The target is 2-hydroxy-3-oxopropionate reductase: MIVLPPSPDGGREVTIHGERAGTAYSLFDVMEYLHRAGLPAEDMAVDDPELIEWRGGGPYDWDGSA

The starting antibody Fv, with each chain numbered sequentially: VH: QVQLVQSGAEVKKPGASVKVSCKGSGYTFTDSYIHWVRQAPGQRLEWIGEILVSDGYTKYNQKFKGRVTLTVDISASTAYMELSSLRSEDTAVYYCARMPNRSPSKYLDIWGQGTLVTVSS VL: DVVMTQSPLSLPVTPGEPASISCRSSQSLLSPIGSTYLNWYLQKPGQSPQLLIYGVSNRASGVPDRFSGSGSGTDFTLKISRVEAEDVGVYYCMQLSVPQSTFGQGTKVEIK

The two are predicted to dock like this:
């Protein structure tokens, strides 16, 4: 999974295996996209580099201000 | 002014299907999930499932095992719950409820008025 | 499924007195992202449920400050510092942390 940088509205585009999964507005949505893809969404999933590549900000940077 | 308005009460026979509608107004309908929750007489609230309005992705309570189908009509700002193969124990008030999609937290902040579905032979 | 257990199930109160409702989950509600999605609802007689508290301790818009939530892990509490006549109804805890979402049995609060 790749999570792109936040847009000015706070949404981040999410892709899985090169295909668009949708827009995430929080870590909850990222975990939902992992679940949809049948990927592990338990413990420390947001920090697992085998599952999620964060681009242009970490897992706690959602509104373009943090 | 944010509200969810549900379709009216239904009386059904065992084995029939029911389709309950839930129309949202006063907010951007595609910025939400719609959850469905039921309450049998004298029983606790029971979660049925949820649908992300923007893309139609659904999750269901396994108890209903393919008897429930959630859909949305974005142009009508309306969500639907269809429950098939009705049994007497499906007699309940059925609620729709909104969960905001742009919030970092999860909660059901606006509830429909409820739809009584009665299943009797 | 996560079982949510409320106590007491019935709570007669005198107006002006405090009330406290317990909710326990059969497993931790701490999500992988460090959030706890534990909410409290009030269902007044003849009405739909209404949100009181979200994320353990945050009051929903328009909810009076006499309502407070606390807890962590598996053990959660709703407190009403001074019960008013308008607070009668059934209180439910709900979790959205662990699939699939579940509710407690409800606690009926009535004026005695």
């Amino acid at each position: 999974m790749i999570v792109l940088p936040p847009s000015p509205d706070g949404g981040r585009e999410v892709t899985i295996h090169g295909e668009r999964a949708g827009t995430a507005y929080s870590l909850f949505d990222v975990m939902e996209y992992l679940h949809r893809a049948g990927l592990p969404a338990e413990d420390m999933a947001v920090d697992d580099p085998e599952l999620i590549e964060w681009r242009g900000g970490g897992p706690y940077d959602w509104d373009g201000s943090a | 002014q944010v509200q969810l308005v549900q379709s009216g009460a239904e009386v059904k026979k065992p084995g029939a299907s029911v389709k309950v509608s839930c129309k949202g107004s006063g907010y951007t309908f595609t910025d939400s999930y719609i959850h469905w929750v039921r309450q049998a007489p004298g029983q606790r609230l029971e979660w049925i499932g949820e649908i992300l309005v923007s893309d139609g992705y659904t999750k269901y309570n396994q108890k209903f095992k393919g008897r429930v189908t959630l859909t949305v009509d974005i142009s009508a700002s309306t969500a639907y719950m269809e429950l098939s193969s009705l049994r007497s124990e499906d007699t309940a008030v059925y609620y729709c409820a909104r969960m905001p999609n742009r919030s970092p937290s999860k909660y059901l902040d606006i509830w429909g008025q409820g739809t009584l579905v009665t299943v009797s032979s | 499924d996560v079982v949510m257990t409320q106590s007491p199930l019935s709570l007669p109160v005198t107006p002006g007195e405090p009330a406290s409702i317990s909710c326990r989950s059969s497993q931790s509600l701490l999500s992988p992202i460090g959030s706890t999605y534990l909410n409290w609802y009030l269902q007044k007689p003849g009405q739909s449920p209404q949100l009181l508290i979200y994320g353990v301790s945050n009051r929903a818009s328009g909810v009076p400050d006499r309502f407070s939530g606390s807890g962590s892990g598996t053990d959660f509490t709703l407190k009403i510092s001074r019960v008013e006549a308008e607070d009668v109804g059934v209180y439910y805890c709900m979790q959205l942390s662990v699939p699939q979402s579940t509710f407690g049995q409800g606690t009926k609060v009535e004026i005695k």

All structures and binding outcomes here are computer predictions, not measurements.

## Trial 1: heavy 33

Mutating heavy tyrosine 33 to arginine leaves predicted affinity about the same, so the starting design remains the incumbent. In CDR-H1, the tyrosine only grazes target Phe28 and Glu32. The arginine variant cannot be placed reliably, so its contacts offer no explanation.

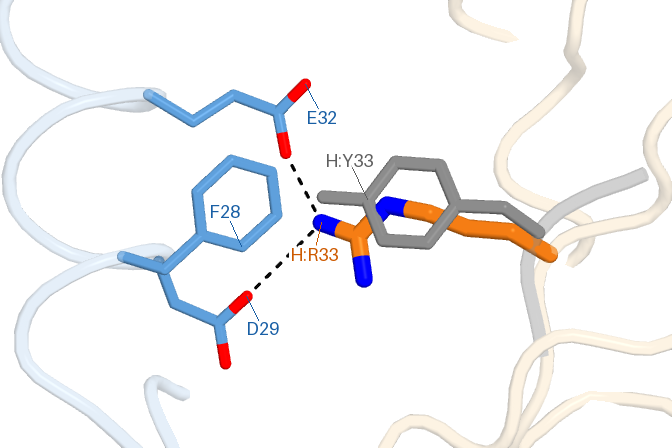
Heavy tyrosine 33 (gray) to arginine (orange), with target Phe28, Asp29 and Glu32 in blue. The close-ups each come from a single predicted structure, whose polar contacts are dashed; the text goes by what most predictions agree on, which may be fewer bonds.

## Trial 2: light 32

Light proline 32 to leucine has an essentially neutral predicted effect and is not kept. The CDR-L1 proline rests against target Met31 and Glu42, whereas leucine finds no lasting contact. That suggests the proline's packing contributes little.

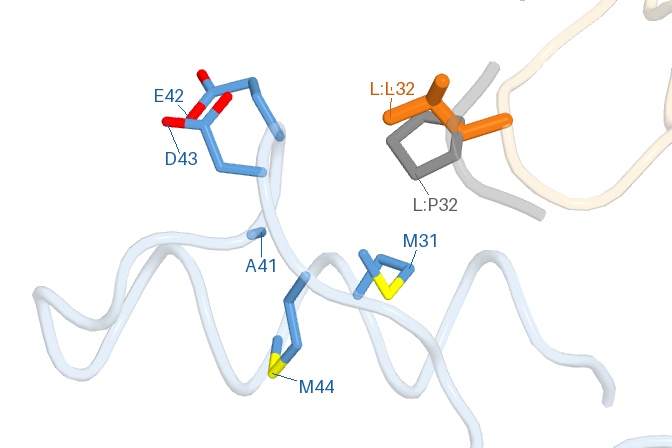
Light proline 32 to leucine, with target Met31 and Ala41 through Met44.

## Trial 3: light 33

With light isoleucine 33 to leucine, predicted affinity falls, and the incumbent stays. This CDR-L1 isoleucine sits on a hydrophobic patch of target helix formed by Leu27, Phe28 and Met31. The variant has no dependable pose. Since leucine is the same size and similarly greasy, the patch probably prefers isoleucine's beta-branched shape.

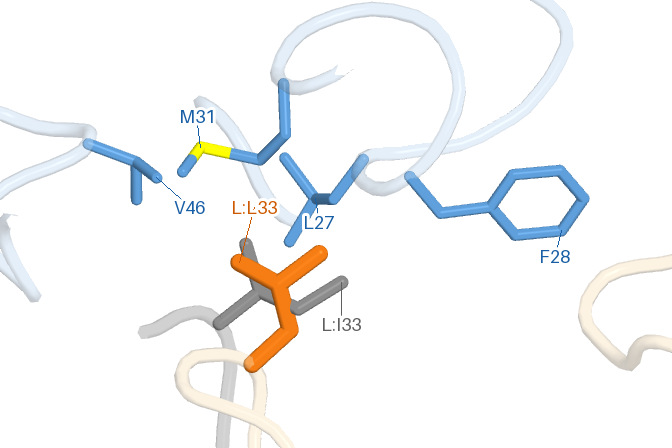
Light isoleucine 33 to leucine, with target Leu27, Phe28, Met31 and Val46.

## Trial 4: heavy 101

Heavy asparagine 101 to serine makes the modelled interaction stronger, and this variant becomes the incumbent. The CDR-H3 asparagine brushes target Tyr25 and Asp29, while serine brushes only Asp29. A smaller polar residue may fit the loop more comfortably, but the contacts do not explain the gain.

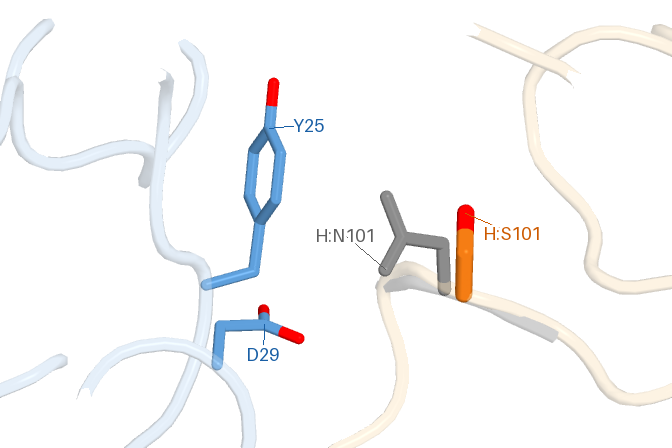
Heavy asparagine 101 to serine, with target Tyr25 and Asp29.

## Trial 5: heavy 106

Changing heavy lysine 106 to aspartate has a strongly negative predicted effect, so lysine stays. From CDR-H3, it lies against target Phe28, and the variant yields no trustworthy pose. Aspartate lacks lysine's long hydrocarbon stem and would bring negative charge near target Asp29, either of which could account for the loss.

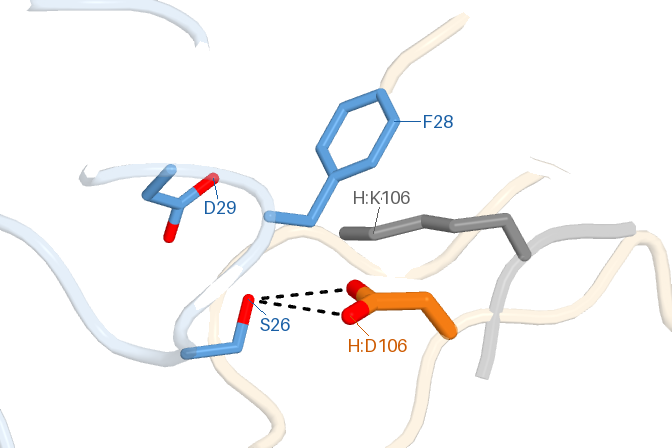
Heavy lysine 106 to aspartate, with target Ser26, Phe28 and Asp29.

## Trial 6: heavy 55

On mutating heavy aspartate 55 to serine, predicted affinity falls sharply, and the mutation is dropped. The CDR-H2 aspartate forms a salt bridge with target Arg36. The variant's placement is uncertain, but a neutral serine cannot supply that charge pairing, which appears to be an important anchor.

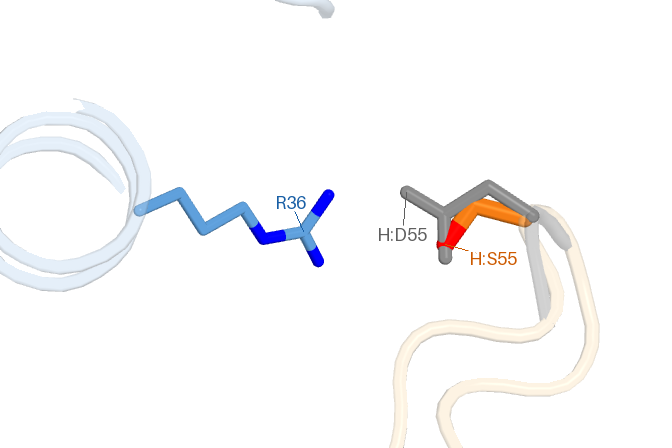
Heavy aspartate 55 to serine beside target Arg36, with the variant laid onto the earlier design's pose.

## Trial 7: heavy 57

Heavy tyrosine 57 to glutamate makes the modelled interaction much weaker, leaving the incumbent in place. Also in CDR-H2, this tyrosine packs against target Arg36. An acid might seem a natural partner for arginine, yet the variant settles into no convincing pose. The likely loss is the broad aromatic face on which an arginine side chain can rest.

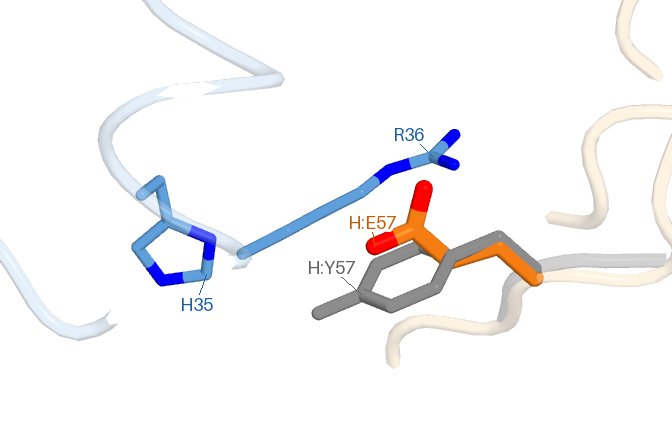
Heavy tyrosine 57 to glutamate beside target Arg36, with the variant superimposed on the earlier design's pose.

## Trial 8: light 29

With light leucine 29 to arginine, predicted affinity rises, giving a new incumbent. The CDR-L1 leucine has no stable target contact, while arginine makes a salt bridge with target Asp43. A long, positive side chain plausibly suits this acidic stretch.

The pose also shifts. Heavy Tyr33 now packs against target Phe28 and hydrogen bonds to Asp29, while light Pro32 leaves target Glu42 and heavy Glu50 approaches the like-charged target Glu32. The gain may therefore reflect more than the new bridge.

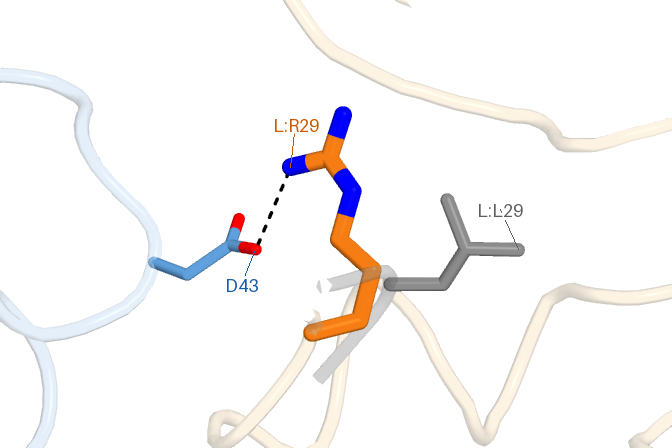
Light leucine 29 to arginine beside target Asp43, with the old binder laid onto the new pose.

## Trial 9: light 34

Light glycine 34 to tyrosine has a positive predicted effect and is carried forward. Glycine makes no persistent contact from this CDR-L1 position, but tyrosine leans on target Glu42 and hydrogen bonds to its backbone, probably filling unused space.

Elsewhere, light Ile33 reaches target Val46, light Val98 meets target Ala41, and light Tyr37 hydrogen bonds to the backbone of target Phe28. Together these seem to outweigh the lost packing of light Ser31 on target Asp43 and light Pro32 on target Tyr60.

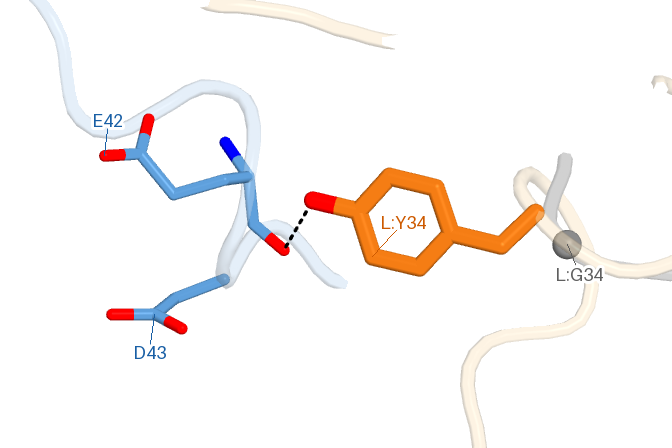
Light glycine 34 to tyrosine, with target Glu42 and Asp43.

## Trial 10: heavy 57

After mutating heavy tyrosine 57 to arginine, the modelled interaction gets weaker, so tyrosine is retained. Arginine still packs against target Arg36, and it adds packing and a hydrogen bond with the target's own Tyr33. However, it also puts a positive charge beside Arg36, and repulsion may outweigh those additions. With glutamate also disfavored, a neutral ring looks preferable to either charge.

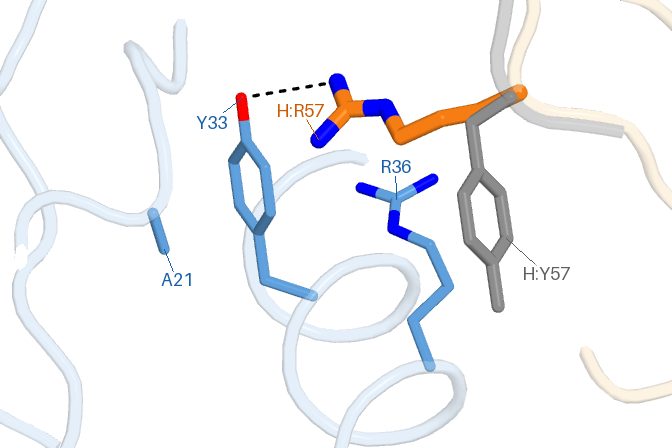
Heavy tyrosine 57 to arginine, with target Ala21, Tyr33 and Arg36.

## Trial 11: light 29

For light arginine 29 to lysine, predicted affinity holds roughly level, and the incumbent keeps arginine. Lysine preserves the salt bridge with target Asp43 and also packs against it. What seems to matter is a positive charge with enough reach, which both residues provide.

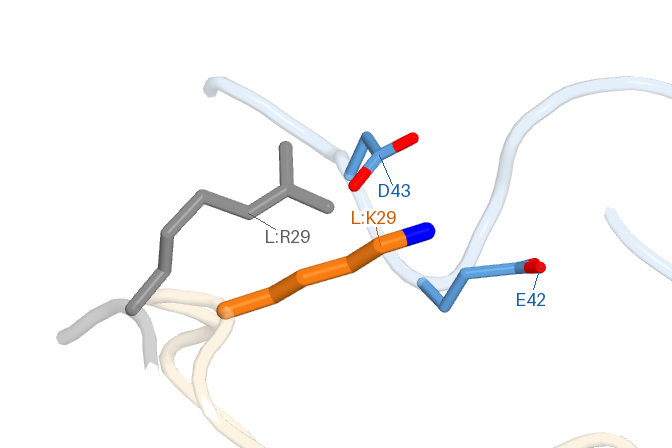
Light arginine 29 to lysine, with target Glu42 and Asp43.

## Trial 12: heavy 52, heavy 99 and light 32

This trial combines heavy leucine 52 to aspartate, heavy methionine 99 to leucine and light proline 32 to lysine. The modelled interaction gets stronger, and all three enter the incumbent.

In CDR-H2, heavy Leu52 hardly reaches target Arg36, whereas aspartate packs against it and forms a salt bridge. In CDR-H3, heavy Leu99 gives up methionine's contact with target Phe28. Light Lys32 trades proline's faint contact with target Tyr60 for a hydrogen bond from its own backbone to target Asp43.

Heavy Tyr33 switches its hydrogen bond from target Asp29 to Arg36. Target Asp43 gains a hydrogen bond from light Ser31 and packing from light Ile33, but loses its bridge to light Arg29, which now pairs with target Glu42. Light Tyr37 loses its bond to the target Phe28 backbone. The added charge pairing at Arg36 is an appealing explanation, but no mutation is tested alone, so none can take the credit.

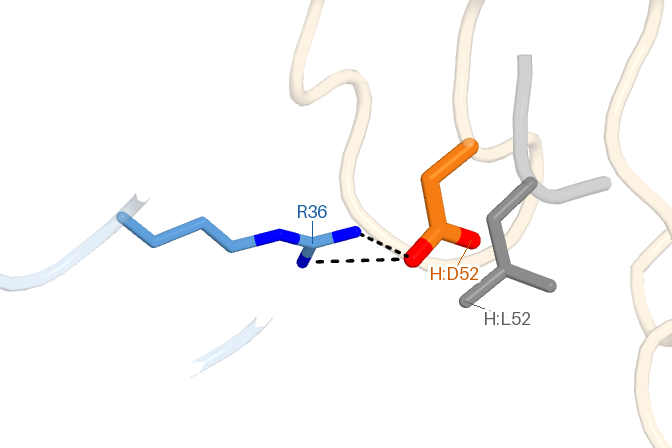
Heavy leucine 52 to aspartate, with target Arg36.

## Trial 13: heavy 57, light 31 and light 96

This trial combines heavy tyrosine 57 to glutamate, light serine 31 to asparagine and light leucine 96 to tryptophan. Predicted affinity falls, and none is kept.

Heavy Glu57 loses the tyrosine's hold on target Arg36. Light Asn31 packs against target Asp43 where serine made a hydrogen bond, and in CDR-L3, light Trp96 contacts target Phe28 as leucine did. Heavy Asp52 and Asp55 both lose their bridges to Arg36, and light Tyr37 loses a hydrogen bond to target Ser26. Disruption around Arg36 would fit trial 7, although the individual effects cannot be separated here.

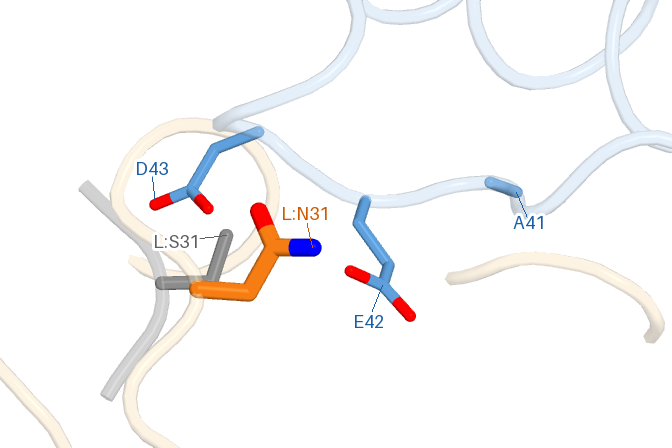
Light serine 31 to asparagine, with target Ala41, Glu42 and Asp43.

## Trial 14: heavy 106

With heavy lysine 106 to glycine, the modelled interaction gets far weaker, and the incumbent stands. Here the lysine both packs against target Phe28 and forms a salt bridge with Asp29, and glycine does neither. Light Lys32 also loses its backbone bond to target Asp43, and light Tyr34 comes off target Phe28, though light Tyr37 regains its bond to that residue's backbone. Alongside the aspartate result, this suggests the site favors lysine's combination of length and positive charge.

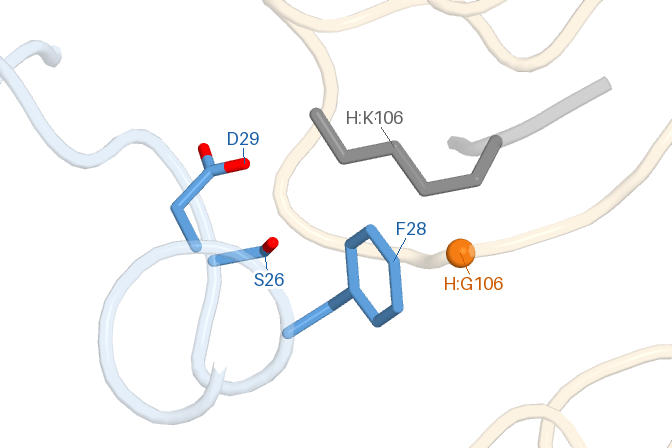
Heavy lysine 106 to glycine, with target Ser26, Phe28 and Asp29.

## Trial 15: heavy 104

Heavy proline 104 to arginine leaves the modelled interaction about as strong as before and is not adopted. The CDR-H3 proline skims target Tyr25 and Ser26, while arginine lies against target Trp62. Arginine often pairs well with aromatic rings, but this contact brings no evident net benefit.

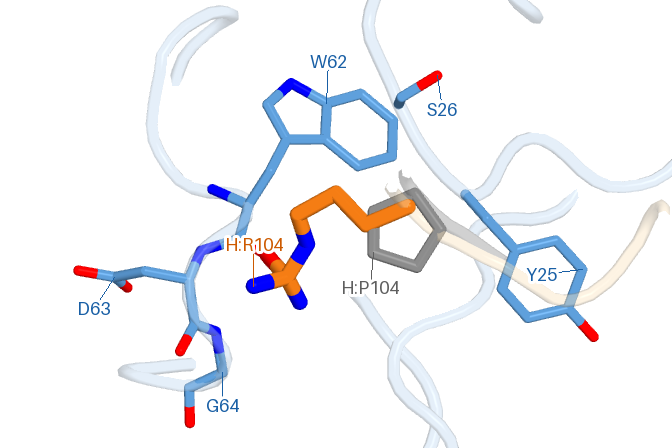
Heavy proline 104 to arginine, with target Tyr25, Ser26 and Trp62 through Gly64.

## The overall best design

The trial 12 variant is the best of the series, with predicted affinity far above the start and a moderately confident modelled interface. It carries heavy Asp52, Leu99 and Ser101, plus light Arg29, Lys32 and Tyr34.

Its sequence: VH: QVQLVQSGAEVKKPGASVKVSCKGSGYTFTDSYIHWVRQAPGQRLEWIGEIDVSDGYTKYNQKFKGRVTLTVDISASTAYMELSSLRSEDTAVYYCARLPSRSPSKYLDIWGQGTLVTVSS VL: DVVMTQSPLSLPVTPGEPASISCRSSQSRLSKIYSTYLNWYLQKPGQSPQLLIYGVSNRASGVPDRFSGSGSGTDFTLKISRVEAEDVGVYYCMQLSVPQSTFGQGTKVEIK

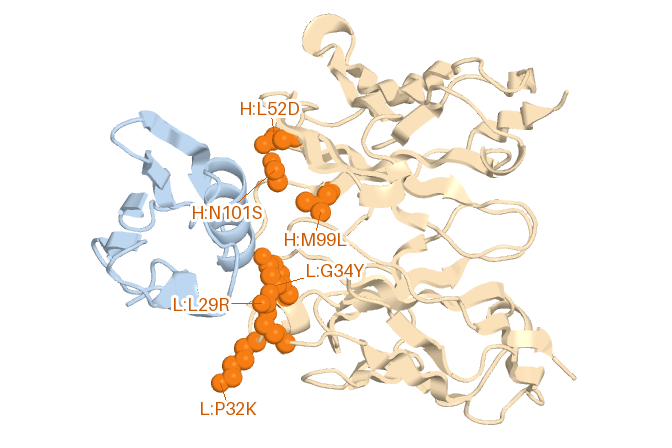
The whole final complex, with the target pale blue, the binder pale orange and side chains that differ from the start as orange spheres.

## What this target wants

Around target Arg36, the predictions favor acidic side chains beside a neutral aromatic ring. Heavy Asp55 and Tyr57 have the clearest support, while heavy Asp52 is supported only as part of a combination.

At the target's hydrophobic patch of Leu27, Phe28 and Met31, they favor well-fitted nonpolar surfaces, notably light Ile33, with light Tyr34, Tyr37, Leu96 and Val98 adding packing. Heavy Lys106 suits the edge of that patch, covering target Phe28 while pairing with Asp29.

Near target Glu42 and Asp43, they favor a long positive residue at light 29, either arginine or lysine. Heavy Lys59 and Arg102 also pair with target Glu32 and Asp9 respectively, though no trial tests them.

The predictions argue against removing the acid at heavy 55, putting either charge at heavy 57, replacing heavy Lys106 with a tiny or acidic residue, or treating leucine as interchangeable with isoleucine at light 33.